A tryptophan on a loop near the N-terminus stands out among the aspartates and glutamates of this site, on a DUF4259 domain-containing protein from Chitinophagaceae.

Target sequence: MGTWGYNYFENDAAFDYMDDIEETDDPVDMIEDIFDEATGSESLDADTGSAAIVAAAYVDRQLNGTRYSEAGDEELLPIDSFFDRNPDVDLAPYRAPAVAALRNVLGEASELRAEWSEKERDFAAWQATIEALIGRLDNAQSPLRSV

Starting minibinder: GRRRLRRLEAEIARLRRKIAVVRAKQDRFGDKVKARRRRAARRGVSGRERRRALREMKAYRKIINKYKRQLHVLRPELFDVKQEAAAVAARLAQ

Folding the sequences together gives this model.
């Protein structure tokens, strides 16, 4: 399972999980299960951590409109178009579970954190990437869109 | 400098096209999986028809997994070329 960068989708586990989200008949249940696994286990394996990051990105996409695809990079179009294609999917209830899962990804029991901690230069960048996602999710709780 | 950047950009384009072809094949077989899932879940389907649909789903998933393995090779390759192109472009901008 390859990892080529520290951003949310720069690894094989992330793309594999995105494929799973596209295939399932019940993406809400799948995403709930990954957050439960990420917060309910005594240790958090790297693949579960990577999947939890992607699941949180889907929550961020829905709540904040965060764009993950870039011009000329069509591989992340699935997350950006997901809610247009699946209008009945509502992940708003999972904002707090997502934050909790991400904090565990950053925590001492996280295999993913342990792996990144050995790469001194990239470790801080990886942590900052996850903290940015947490920050966006925390700020989603008080939108005044209709005013 | 500029000749090397153009070569890297051409390689990026080639890898993107190759990934797009693999993704399109993966998506086509993904549609076949979804169709078999719906058939197996259909009310009134016979046990024999349900078992056949489930066997076909498994076969299509194996094909999808072969394409996933190809993408596991191609994606890091694309990232490496993009990193090199960015470094060359940065040097030329000075």

All structures and changes in binding described here were predicted by computation, and none was confirmed by measurement.

The binder met the target with two helices rich in arginine and lysine. Each step edited the best design so far, called the incumbent, and was compared with it.

Step 1 was R75K, in helix 2. The arginine lay against target W4, F15 and E75 and formed a salt bridge with E75. The variant's predicted binding was much weaker than the incumbent's, and it had no reliable placement on the target. Lysine keeps the charge, so arginine's flat guanidinium group, suited to both aromatic rings and carboxylates, probably mattered.

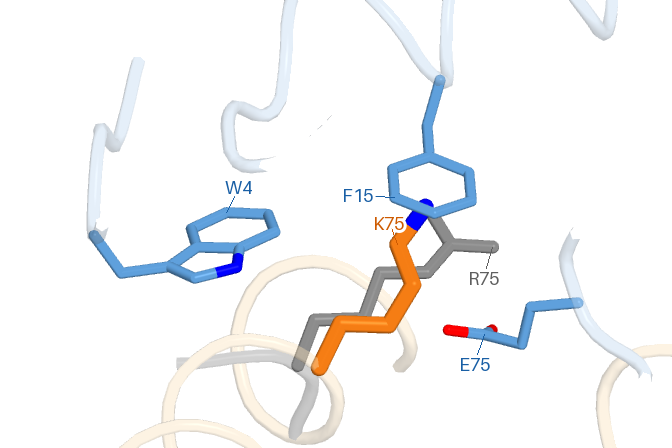
R75K laid onto the earlier design's pose beside target W4, F15 and E75, with the old side chain gray, the new one orange and target residues blue. In every panel, a dashed line is a polar contact in that particular model; only those that persist from model to model count as bonds in the text.

Step 2, R16G, removed a helix 1 side chain that only grazed target G72 and D73. Against the incumbent, predicted binding was far weaker, and the complex became uncertain. So faint a contact hardly explains this, but lost attraction to the acidic loop might.

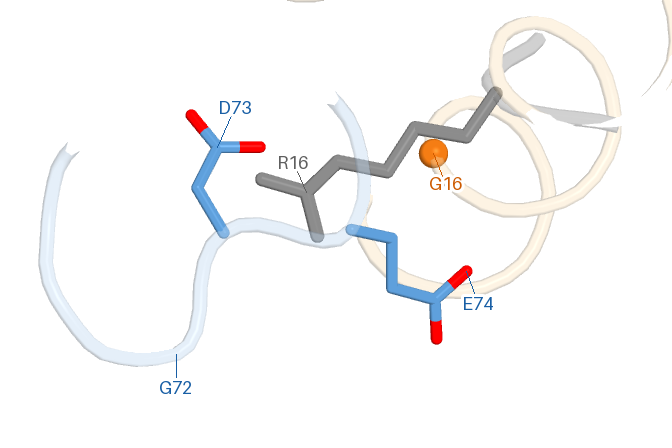
R16G near target G72, D73 and E74.

In step 3, R16Y put an aromatic ring in place of the same lightly touching arginine. The edit was predicted to loosen binding greatly, again without a dependable binding mode. Since both small and large neutral residues fared poorly, charge seemed more important here than bulk.

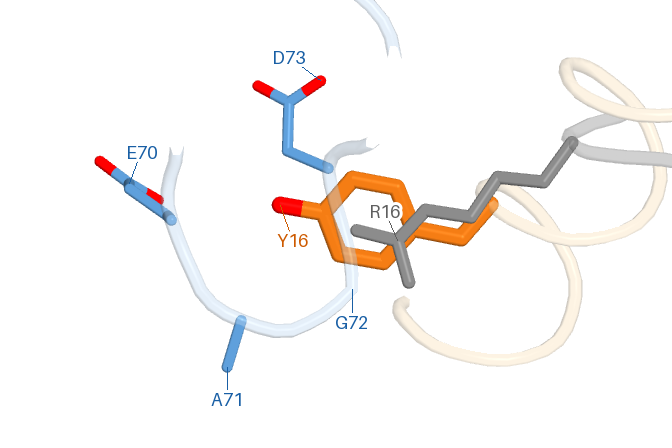
R16Y near target E70, A71, G72 and D73.

Step 4 tried R23L in helix 1, where the arginine brushed target E75 and P78. Predicted affinity went down, and the binder's position was unresolved. Leucine may have been a poor neighbor for the glutamate, whose charge it cannot offset.

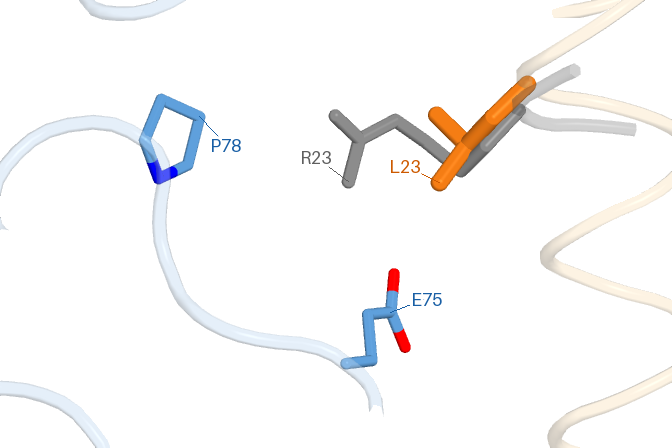
R23L near target E75 and P78.

Step 5 combined R16M, R37D and F79R. Binder R16 skirted target G72 and D73; R37 hydrogen-bonded to the backbone of target E23, formed salt bridges with E23 and D25, and leaned on D25; F79, in helix 2, rested on target W4 and E10. The combination was computed to be highly unfavorable for binding and gave no trustworthy complex. An aspartate facing carboxylates could have been repelled, but no single edit could be blamed.

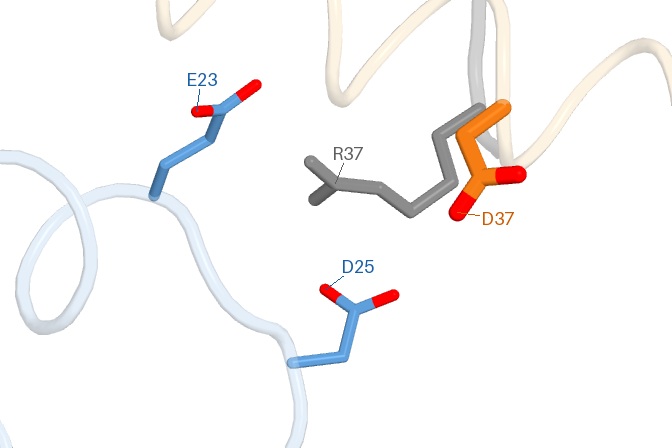
R37D laid onto the earlier design's pose beside target E23 and D25.

Step 6, F79M, replaced the ring lying on target W4 and E10 with a flexible chain. Its predicted effect was strongly unfavorable, leaving the docking in doubt. Methionine is also hydrophobic, which suggested that this spot needed a flat aromatic surface as well.

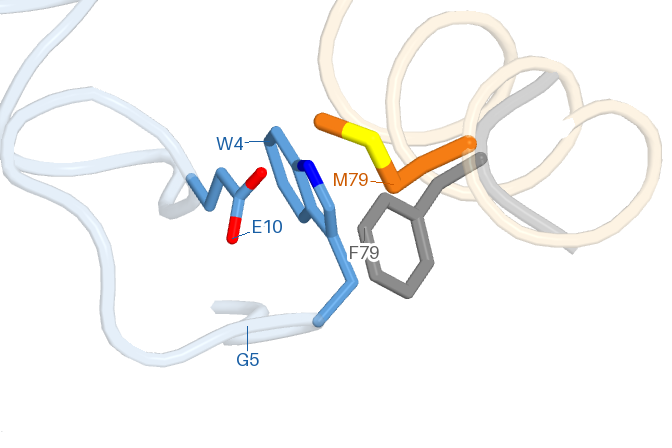
F79M laid onto the earlier design's pose beside target W4, G5 and E10.

Step 7 returned to the arginine contacting target W4, F15 and E75, with R75Y. This variant's modelled binding was weaker than the incumbent's, with no settled orientation. Tyrosine offers a flat face but cannot form the salt bridge, so shape alone was apparently insufficient.

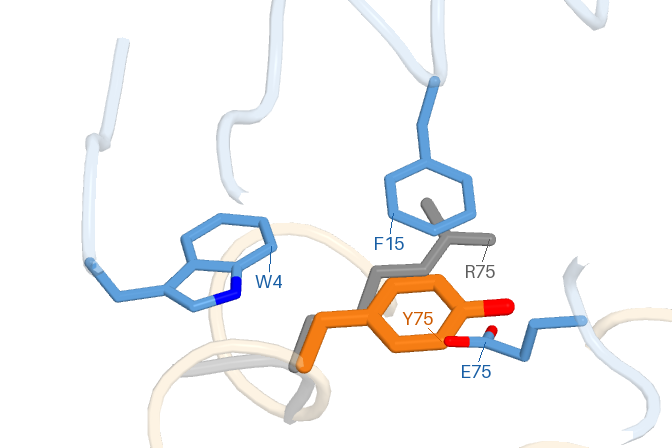
R75Y laid onto the earlier design's pose beside target W4, F15 and E75.

Step 8 joined R61V, R75Y and F79V, all in helix 2. Binder R61 formed a salt bridge with target E23, while R75 and F79 both covered target W4 and its neighbors. Compared with the incumbent, predicted binding was much weaker and the interface ill defined. The result was poorer than with R75Y alone, but the shares of the two valines could not be separated.

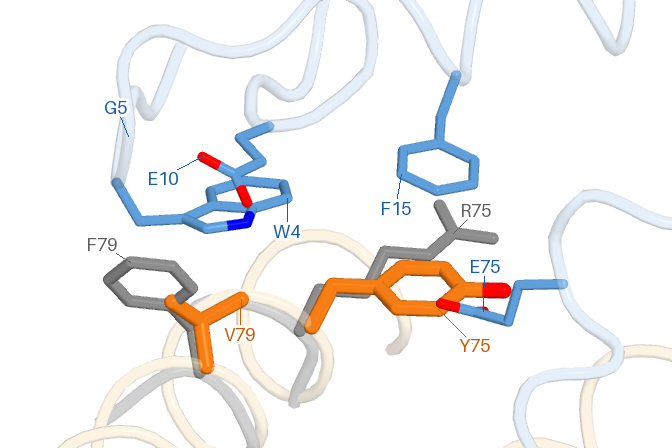
R75Y and F79V laid onto the earlier design's pose beside target W4, G5, E10, F15 and E75.

Step 9, R75I, placed a branched hydrophobic residue where the arginine met target W4, F15 and E75. It loosened predicted binding and yielded no credible arrangement. Together, the substitutions here implied a need for both charge and a flat group, though they did not explain why lysine fared worst. The starting design remained the incumbent.

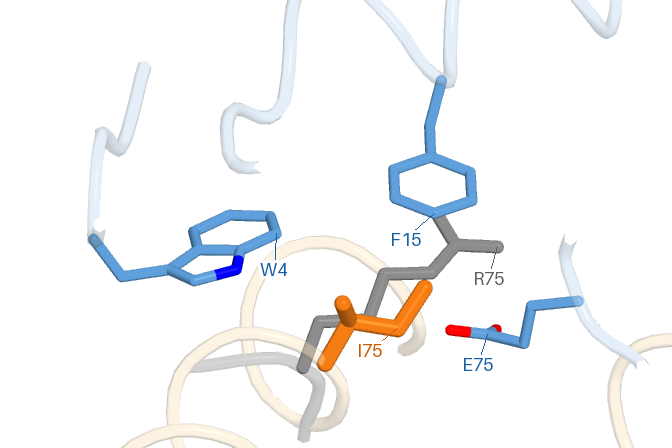
R75I laid onto the earlier design's pose beside target W4, F15 and E75.

Step 10 brought together D27E in helix 1 with E56D and H72R in helix 2. Binder D27 and E56 had no lasting contact with the target, while H72 sat against target D12 and hydrogen-bonded to target D16. Predicted affinity rose sharply, and the variant became the incumbent with all three edits.

Binder R72 still lay on D12 and now formed a salt bridge with D16, while E27 and D56 stayed out of the interface. Elsewhere, binder R16 settled against target G72, and binder R23 gained packing and a salt bridge with target E75. A firmly positive side chain plausibly suited the aspartates better than histidine, but H72R was never tested alone.

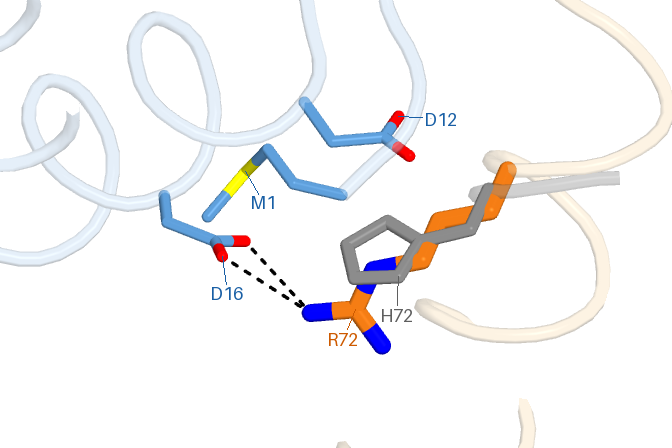
H72R near target M1, D12 and D16.

Step 11, F79Y, added a hydroxyl to the ring resting on target W4 and E10. The edit was predicted to be roughly neutral for binding and was not kept. Tyrosine retained those contacts and also reached target G5, consistent with the aromatic ring being the useful feature.

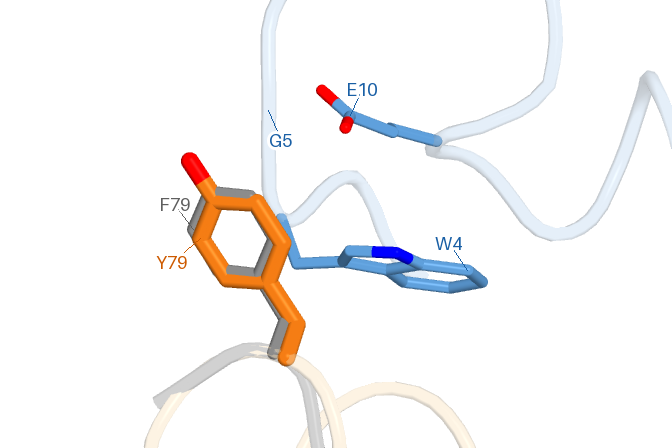
F79Y near target W4, G5 and E10.

Step 12 repeated R23L, now that the arginine lay against target E75 in a salt bridge. The computed effect was very unfavorable, and no convincing complex emerged. The penalty exceeded that of step 4, probably because this incumbent had an established interaction to lose.

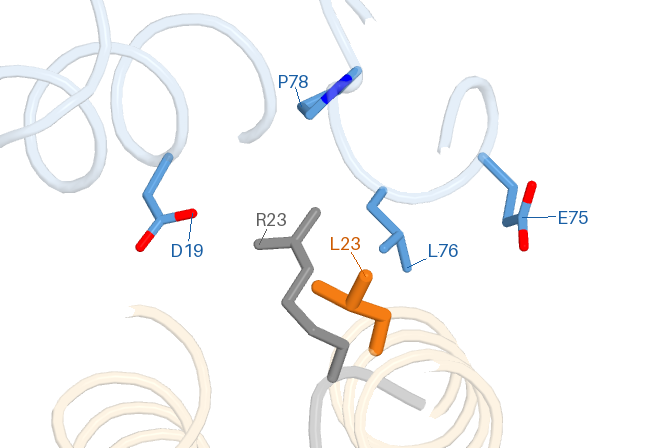
R23L near target D19, E75, L76 and P78.

Step 13 was K32L, at a helix 1 position with no persistent target contact. The variant's predicted binding was stronger than the incumbent's, so the edit was carried forward. Leucine made no regular contact either, leaving the gain unexplained by the interface; it may have steadied the helix.

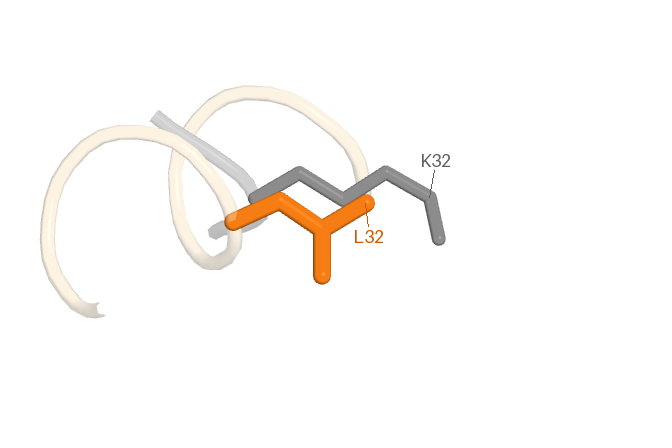
K32L, with no target residue close enough to be drawn.

Step 14, R61H, changed the arginine that formed a salt bridge with target E23. Against the incumbent, predicted binding was stronger, and this edit was also kept. Histidine hydrogen-bonded to E23 instead, and binder K68 stopped packing against target D19. The contacts offered no clear cause, though a shorter polar side chain may have fitted this spot better.

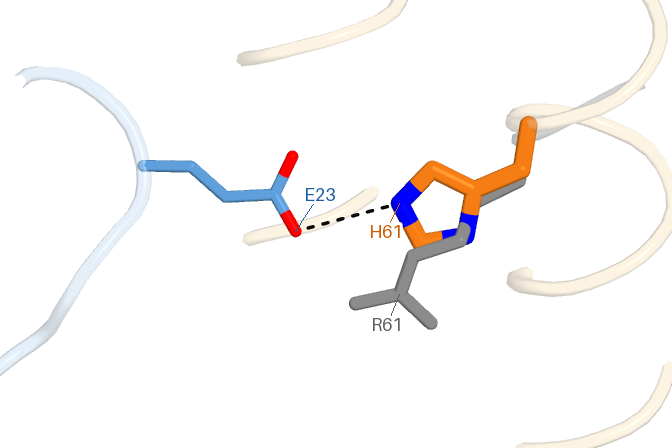
R61H near target E23.

Step 15 tried R23N. By now the arginine hydrogen-bonded to the backbone of target E75, besides packing against that residue and pairing with its charge. The edit was predicted to loosen binding severely and was dropped. Asparagine scarcely reached E75, and binder K68 traded its salt bridge with target D16 for packing and a salt bridge with target D19. Like leucine, asparagine presumably lacked the length and charge to hold the glutamate.

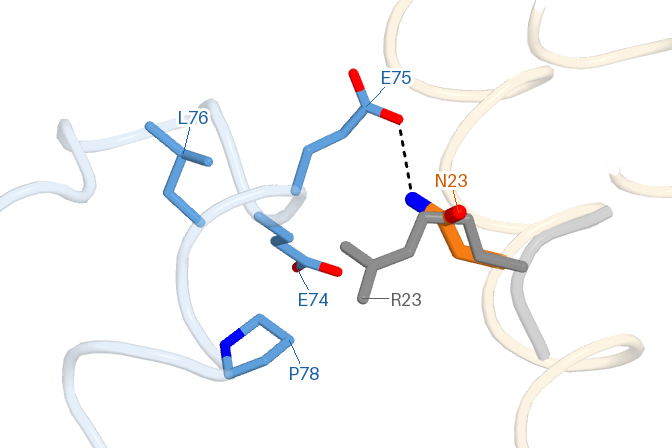
R23N near target E74, E75, L76 and P78.

The best design overall came from step 14 and carried D27E, K32L, E56D, R61H and H72R. Its interface was modelled with confidence, and its predicted binding far exceeded the starting design's.

Final sequence: GRRRLRRLEAEIARLRRKIAVVRAKQERFGDLVKARRRRAARRGVSGRERRRALRDMKAYHKIINKYKRQLRVLRPELFDVKQEAAAVAARLAQ

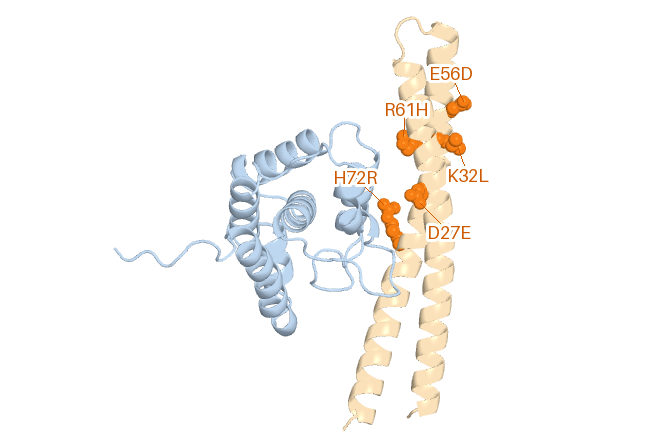
The whole final complex, with the target pale blue, the binder pale orange and side chains that differ from the start shown as orange spheres.

For this target, the predictions favor a positively charged binder face with flat side chains over the tryptophan. They favor arginine at binder position 75, against target W4, F15 and E75, and phenylalanine or tyrosine at 79. They also favor arginines at binder positions 16 and 23, by target G72 and E75 respectively, and, less certainly, at 72, by target D12 and D16. At binder position 61, a hydrogen-bonding histidine is preferred to arginine, and leucine is preferred to lysine at 32, outside the interface.

Binder I19, Q26, K34, R37, K68, P76 and K82 complete the modelled interface, though none was tested alone. The predictions argue against removing the ring at 79, putting neutral residues at 16, 23 or 75, and treating lysine as a stand-in for arginine at 75.